User: The target is the DUF3368 domain-containing protein from Microcystis.

Target sequence: MVISMKIVFNSYPLIFLSQLGFLEKSLDSNDNFYLPATVQQEINAKQDQSSETLNKLINQQKLIILNIKLISLANSLNERLGKGESDAITLGIELQTDYIILDDFAARKEALRLGLNVKGTLAIIRKLLKEGKIEIENLESFYQRLREINFRVKREIFESIFGD

Starting binder: MQEALERALARMSPRDRERIERLLEESEEAMRRGDFEAAADSQVSTSPPSAAQHRRRRAYIREAIRILSRIAGHEAISQLLILILERDPSQ

This is the structural model for those sequences.
């Protein structure tokens, strides 16, 4: 397939993928990856390895930062969602994205209500596995790693995704 | 805020105004079938049970935005999308 996709990220998927060491590989395609400026600011406030990784990928133009224009929509969403989530959904509308990356249930629901296609961090990891770009040698260690970085997933769901 | 959307609707041809209203109605009907809770729960589903209805709602909303963007600014588009969210409350 030669068609490039437009993909918008929220903060936590970028942080989780960075902490797991999968972020660069997630962006290794001819797709176009975006985030709103507020998401960059949220990640940079941590001033940690995830921040360093993100800034490196932005400098390499693997991730493109954009400011939102539909301010009233973002403000309305922010009544129920975090600021980064609200701006990411708004940017996804403006760009007519192919999908947006969100993990939080409330954020996913609002994005779907506005006609966005939504994927989570686990969908990205599963794609990387299927493409052979990553390997998971020990599923129990990986599950514990997810808990250590505070990525919460029920054991049953984790096993349904990765337990082949 | 409502004012910008109302001014845009008043400037539209009757055909475009009717199209916007139909798109809003079709989007609302797709939502009434209750599909978004299951889709929001799925972290791995690439084909949720309501995939066809989601594709239709997405198409209706994107077409409404395209029509409005030709004759209005960002505030009117925001008001349209806020109206969509208000017609579709989680109640």

Reply: All structures and outcomes here come from computational prediction, and none has been tested experimentally.

User: What happens with the binder substitutions Met31Ile, Glu37Phe and Leu81Phe?

Reply: Predicted affinity is essentially unchanged, so the starting design remains the running best. Ile31 loses methionine's contact with target Arg113, and Phe37 still touches target Phe105 but cannot form the salt bridge to Lys109. In helix 5, Phe81 keeps target Leu73 and Leu114 and also reaches Ile93, so gains and losses may cancel.

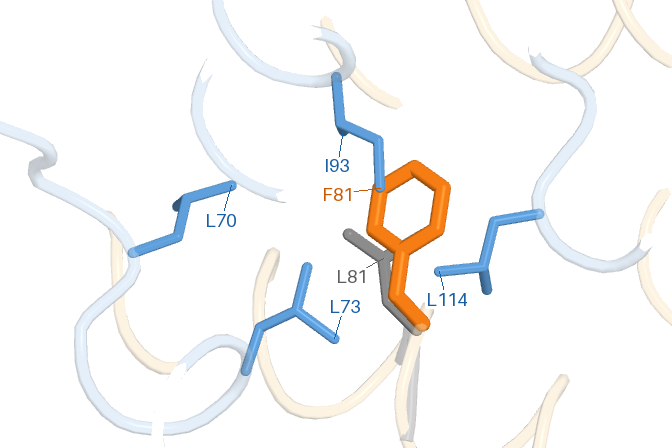
Leu81Phe beside target Leu73, Ile93 and Leu114, with the old side chain gray, the new one orange and the target blue. Throughout, dashed lines are the polar contacts of just the one model drawn; some don't hold up in repeat predictions, and the text doesn't count them.

User: And Glu37Gln, Leu81Glu and Leu85Phe?

Reply: This mutant is predicted to destabilize the complex severely, and no reliable binding mode emerges. Binder Leu81 and Leu85 normally share target Leu114. Putting a carboxylate against that nonpolar surface is a likely cost, although the bulkier Phe85 and the loss of Glu37's charge could contribute.

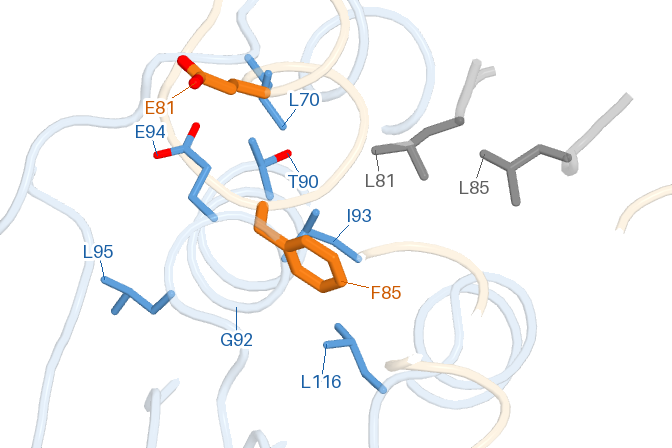
Leu85Phe and Leu81Glu laid onto the earlier pose, with target Leu70, Ile93 and Leu116.

User: How do Phe36Met, Arg58Asn and Ile77Val fare?

Reply: Predicted affinity is lower. Met36 lacks the ring's contacts with target Leu112 and Arg113. In helix 4, the shorter Asn58 still touches target Gly115 but loses arginine's hydrogen bonds to the Thr97 and Gly115 backbone. Val77 stays against target Leu70, so the other two look more responsible.

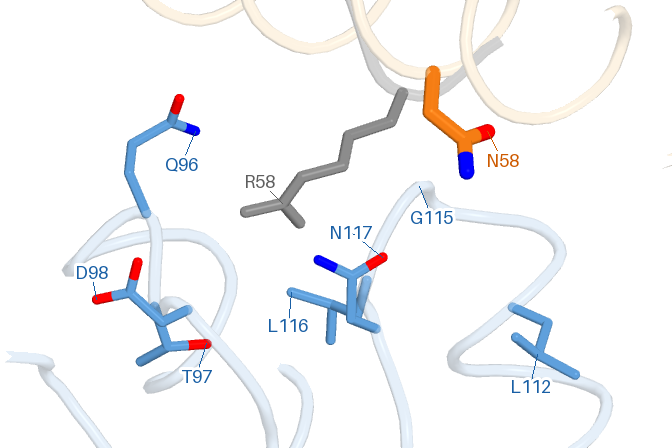
Arg58Asn near target Thr97, Gly115 and Asn117.

User: What about Gln43Trp, Arg62Asn and Leu85Glu?

Reply: The predicted effect is strongly negative, and the binder cannot be placed with confidence. Loop residue Gln43 only grazes target Arg108 and Leu122, where tryptophan may not fit. Asn62 may be too short for arginine's hydrogen bond to target Gln96, and Glu85 puts charge where leucine covers target Leu114.

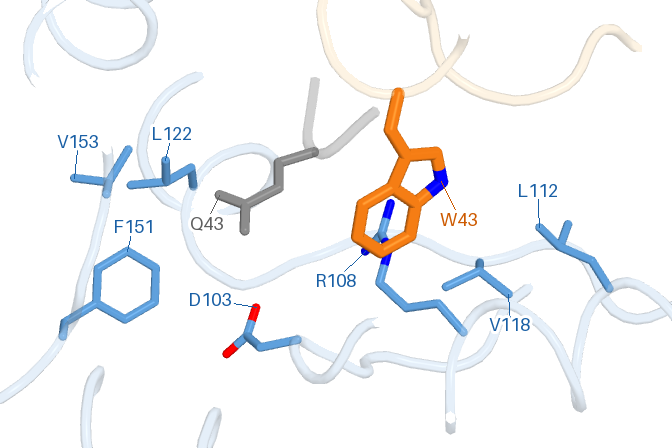
Gln43Trp laid onto the earlier pose, among target Asp103, Arg108, Leu122 and Phe151.

User: What do Glu26Leu, Asp41Glu and Asp88Ser do?

Reply: Predicted affinity increases, and this mutant becomes the running best. Position 26 has no stable target contact either way, and Glu41 rests on target Phe105 as aspartate does. Ser88 gives up a salt bridge and hydrogen bond to target Arg113, while binder Arg57 gains a hydrogen bond to the target's Leu112 backbone. These contacts do not clearly explain the improvement.

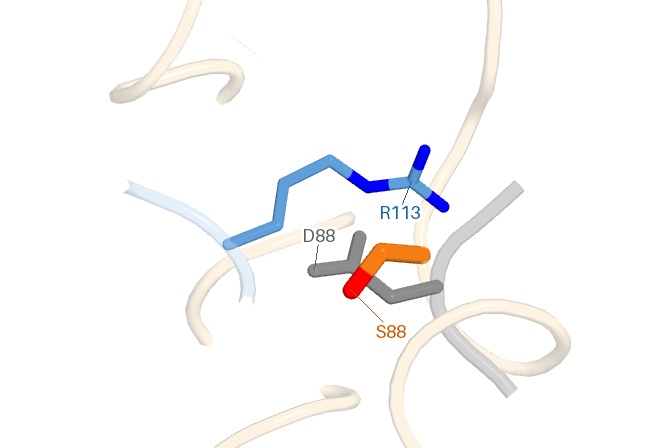
Asp88Ser beside target Arg113.

User: On that background, what about Glu41Tyr, Ile77Val and Ile82Phe?

Reply: The combination is computed to be highly unfavorable, leaving the binding mode uncertain. Binder Ile82 sits against target Ser72, Leu73 and Ser76, where a rigid ring may crowd the helix. Tyr41 also adds bulk by target Phe105, and Val77 trims the side chain facing target Leu70.

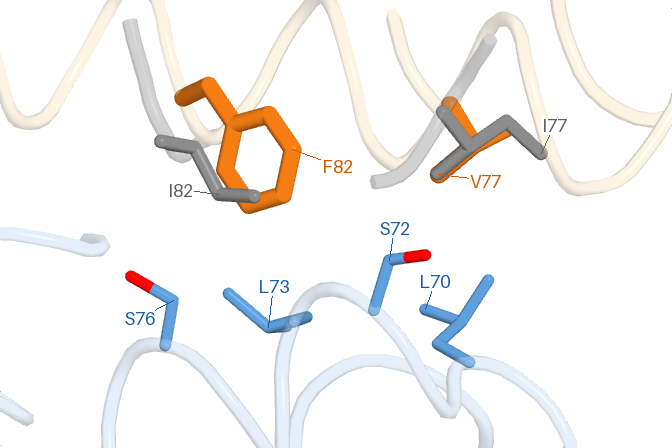
Ile82Phe and Ile77Val with target Leu70, Ser72, Leu73 and Ser76.

User: And Arg66Lys, Glu75Arg and Ser88Glu?

Reply: The predicted effect is neutral, and the running best stays. Position 66 has no lasting target contact with either residue. Arg75 loses glutamate's hydrogen bond to target Ser72, and Glu88 does not engage target Arg113, suggesting that these polar contacts are dispensable.

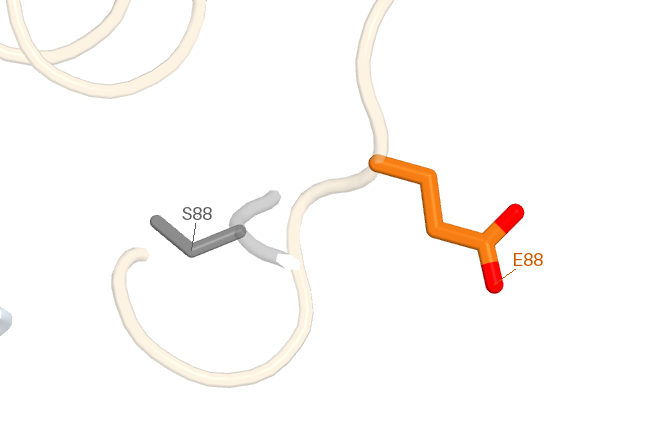
Ser88Glu with the old binder laid onto the new pose and no target residue near enough to draw.

User: What comes of Ala40Pro, Ser45Asp and Ile61Val?

Reply: Predicted affinity holds about level, so nothing is carried forward. Pro40 loses alanine's close packing and its backbone hydrogen bond to target Arg108, and Val61 only brushes target Leu114. The loop may compensate, as Asp45 now meets target Lys119 and binder Thr46 hydrogen bonds to target Arg108.

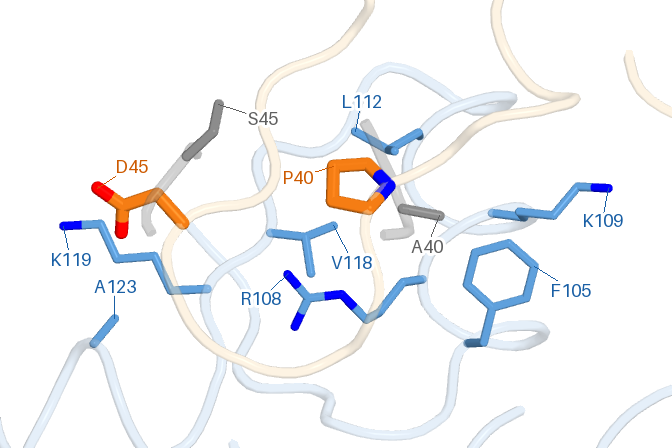
Ala40Pro and Ser45Asp near target Phe105, Arg108, Lys109 and Lys119.

User: How about Leu81Asp, Leu85Gln and Ser88Glu?

Reply: Predicted affinity decreases sharply, with no dependable model of the complex. Glu88 is tolerated in an earlier mutant, which points toward the leucines. Polar replacements probably pay to shed water without restoring the hydrophobic packing against target Leu73 and Leu114.

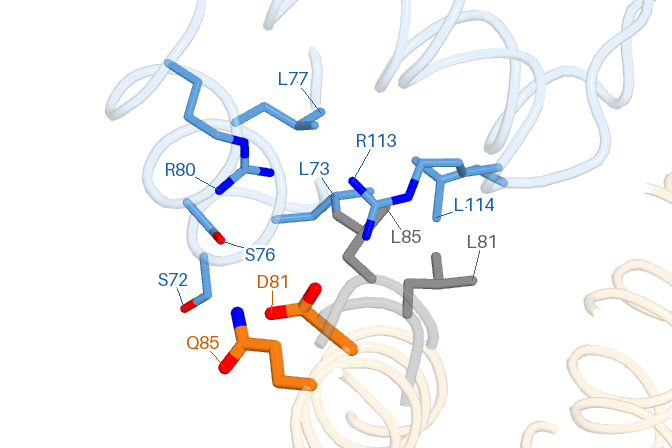
Leu85Gln and Leu81Asp laid onto the earlier pose, facing target Leu73, Arg113 and Leu114.

User: What is the result for Arg57Leu, Arg58Leu and Leu85Val?

Reply: They are predicted to destabilize the complex. Leucine side chains cannot donate hydrogen bonds, so the arginines' links to the target backbone at Leu112, Arg113, Thr97 and Gly115 disappear. Val85 keeps target Leu114 and the backbone hydrogen bond to Arg113, but no longer packs against that arginine.

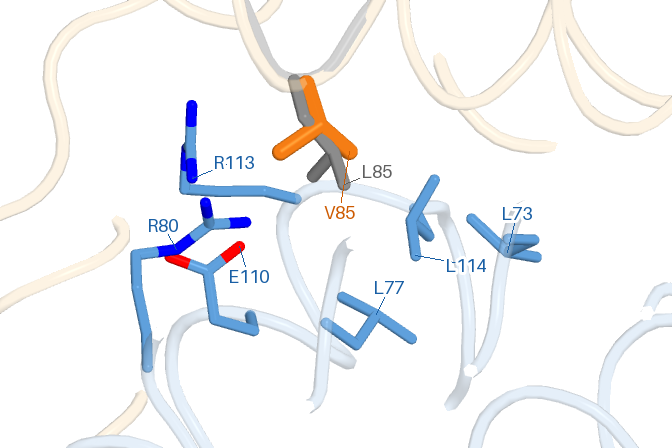
Leu85Val beside target Arg113 and Leu114.

User: And Ser50Ala, Arg56Lys and His74Pro?

Reply: Predicted affinity is higher, making this the running best. Positions 50 and 56 have no persistent target contacts, and Pro74 touches target Lys69 and Leu70 less than histidine does. Elsewhere, binder Ala39 gains a backbone hydrogen bond to target Arg108 and binder Gln43 settles on target Leu122, while a few packing contacts fade. The benefit may be indirect, since alanine favors helices and proline can suit a helix's start.

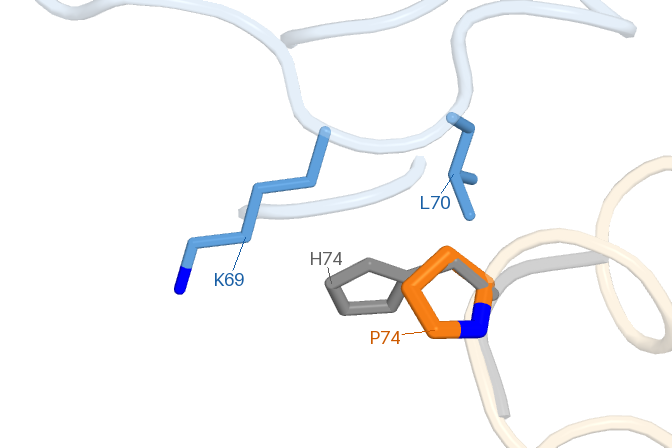
His74Pro next to target Lys69 and Leu70.

User: From there, what do Ala40Glu, Ile61Tyr and Leu81Gly do?

Reply: This set is computed to be unfavorable. Glu40 keeps target Phe105 but loses alanine's contacts with Arg108 and Lys109. Gly81 removes the side chain that covers target Leu73, Ile93 and Leu114. Tyr61 adds target Ile93 to its Leu114 contact, apparently without making up the difference.

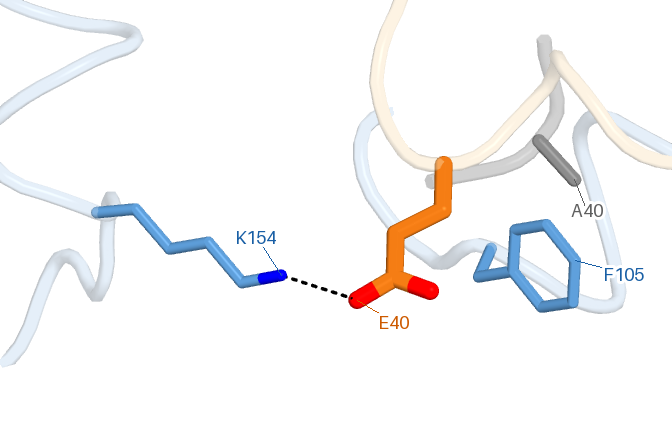
Ala40Glu with the old binder laid onto the new pose, near target Phe105 and Lys154.

User: What about Arg57Tyr, Glu75Phe and Ile77Ala?

Reply: The predicted effect is negative. Tyr57 preserves the hydrogen bond to the target's Arg113 backbone, while Phe75 loses the one to target Ser72. Ala77 no longer reaches target Leu70, and binder Ile61 slips off target Leu114. Since the Ser72 bond seems dispensable, lost hydrophobic packing is the likelier cause.

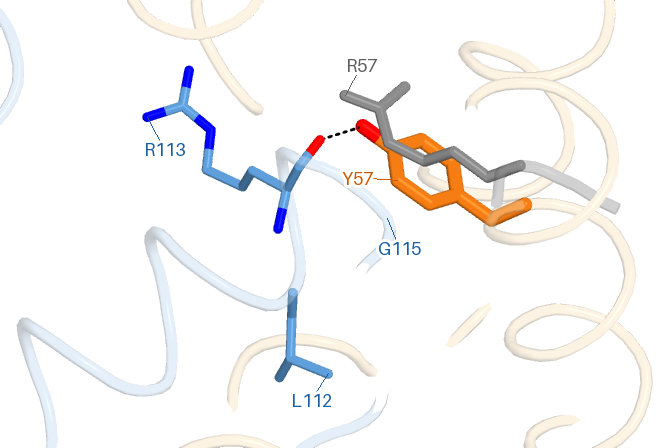
Arg57Tyr beside target Leu112, Arg113 and Gly115.

User: How do Arg58Tyr, Ile82Val and Pro89Lys compare?

Reply: Predicted affinity decreases. Tyr58 actually touches more of the target, adding Gln96, Leu116 and a hydrogen bond to the Thr97 backbone. However, Val82 loses target Ser76, and Lys89, despite pairing with target Glu110, brings positive charge close to target Arg80 and Arg113. Binder Leu85 and Ser88 also lose their backbone hydrogen bonds to target Arg113, perhaps because the loop is disturbed.

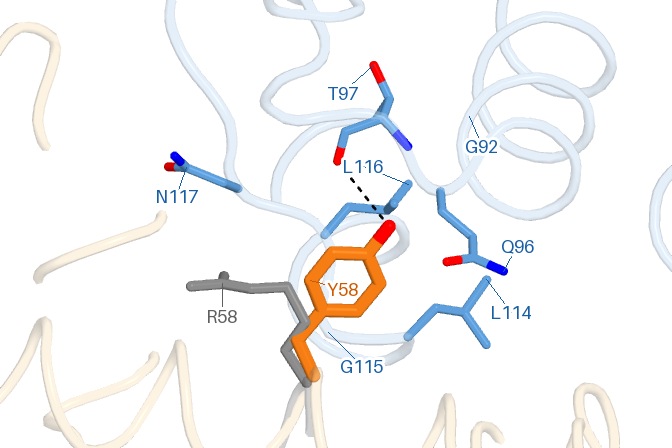
Arg58Tyr near target Gln96, Thr97, Gly115 and Leu116.

User: And Glu37Leu, Ser42Thr and Ser88Asp?

Reply: Here predicted affinity is lower. Asp88 restores the salt bridge to target Arg113, but Leu37 loses target Phe105 and Lys109, and Thr42 loses serine's backbone hydrogen bond to target Arg108. Binder Gln43 also leaves target Leu122 and Ile161, suggesting that the loop sits less well.

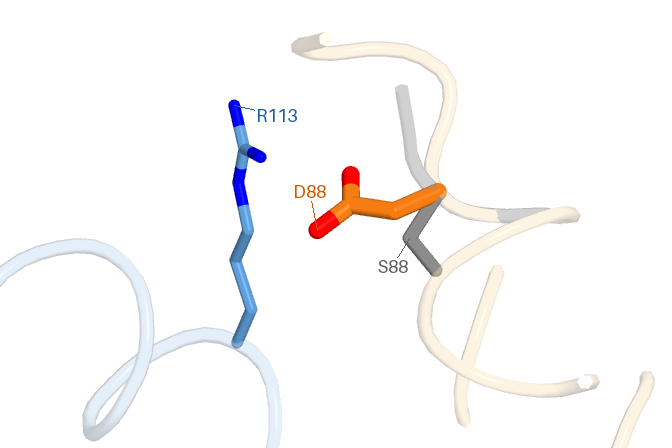
Ser88Asp beside target Arg113.

User: What happens with Phe36Leu, Ile61Ala and Ile82Phe?

Reply: The mutant is predicted to destabilize the complex greatly and has no trustworthy placement. It shrinks the side chains covering target Leu112 and Leu114, and enlarges the one facing target Leu73 and Ser76. Both Phe82 mutants fare very poorly, consistent with crowding, though neither isolates that substitution.

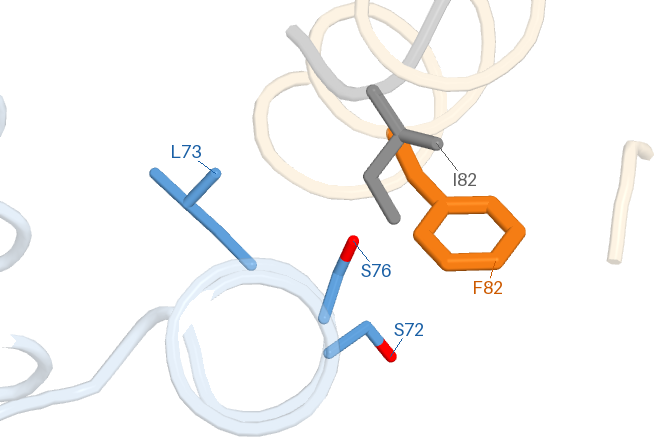
Ile82Phe facing target Ser72, Leu73 and Ser76.

User: What about Ser42Glu, Ile61Ser and Ser78His?

Reply: Predicted affinity is far lower, and the binder's position is unresolved. Binder Ser78 lies close against target Ser72 and Leu73, hydrogen bonding to the latter's backbone, so histidine may not fit. Ser61 removes hydrophobic cover from target Leu114, and Glu42 may disturb the loop at target Arg108.

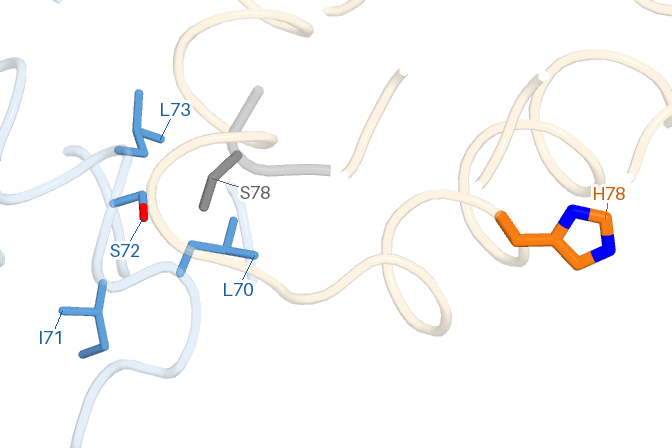
Ser78His laid onto the earlier pose, by target Leu70, Ser72 and Leu73.

User: And Ser42Tyr, Ser78Met and Ser88Tyr?

Reply: These are computed to be very unfavorable, and the binder shifts on the target. Tyr42 trades the hydrogen bond to target Arg108 for contact with Phe105. Met78 adds target Leu70 but loses the hydrogen bond to Leu73, while Tyr88 keeps its backbone bond to target Arg113. Binder Phe36, Glu37 and Ala39 lose contacts too, so the added bulk probably displaces the interface.

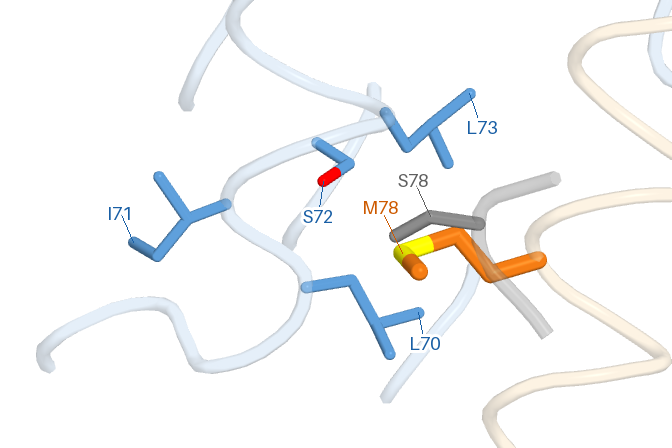
Ser78Met against target Leu70, Ser72 and Leu73.

User: Which design is best overall?

Reply: The one combining Glu26Leu, Asp41Glu and Asp88Ser with Ser50Ala, Arg56Lys and His74Pro. Its predicted affinity is much higher than the starting design's, and its interface is confidently modelled.

Final binder: MQEALERALARMSPRDRERIERLLELSEEAMRRGDFEAAAESQVSTSPPAAAQHRKRRAYIREAIRILSRIAGPEAISQLLILILERSPSQ

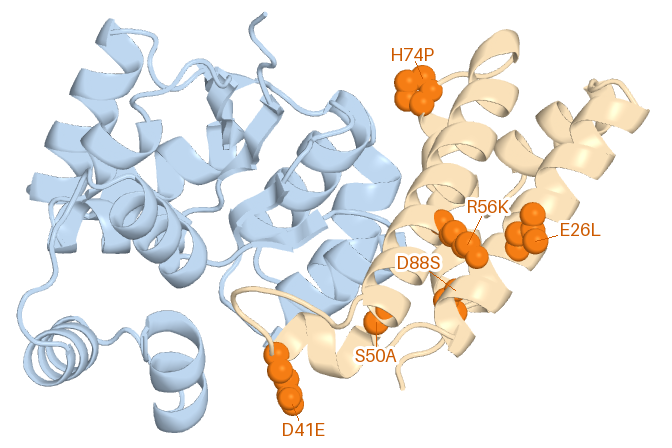
The final complex, with the target pale blue, the binder pale orange and the substituted side chains as orange spheres.

User: What does this target want from a binder?

Reply: The predictions favor hydrophobic cover over target Leu70, Leu73, Ile93 and Leu114, supplied by binder Ile61, Ile77, Leu81, Ile82 and Leu85, with binder Phe36 on target Leu112. Phenylalanine at 81 and valine at 61 appear tolerable.

Around that patch, they favor binder Arg57, Arg58 and Arg62 along the target's Arg113, Gly115 and Gln96, and small residues where the chains come close: binder Ser78 at target Leu73, and binder Ala40 and Ser42 at target Arg108. The salt bridges to target Lys109 and Arg113 seem optional, and both improvements come from substitutions at or away from the interface's edge.

The predictions argue against polar or charged residues at binder positions 81 and 85, very small ones at 61 or 81, larger ones at 42, 78 or 82, and possibly positive charge at 89. Because every mutant combines substitutions, each of these preferences is an inference.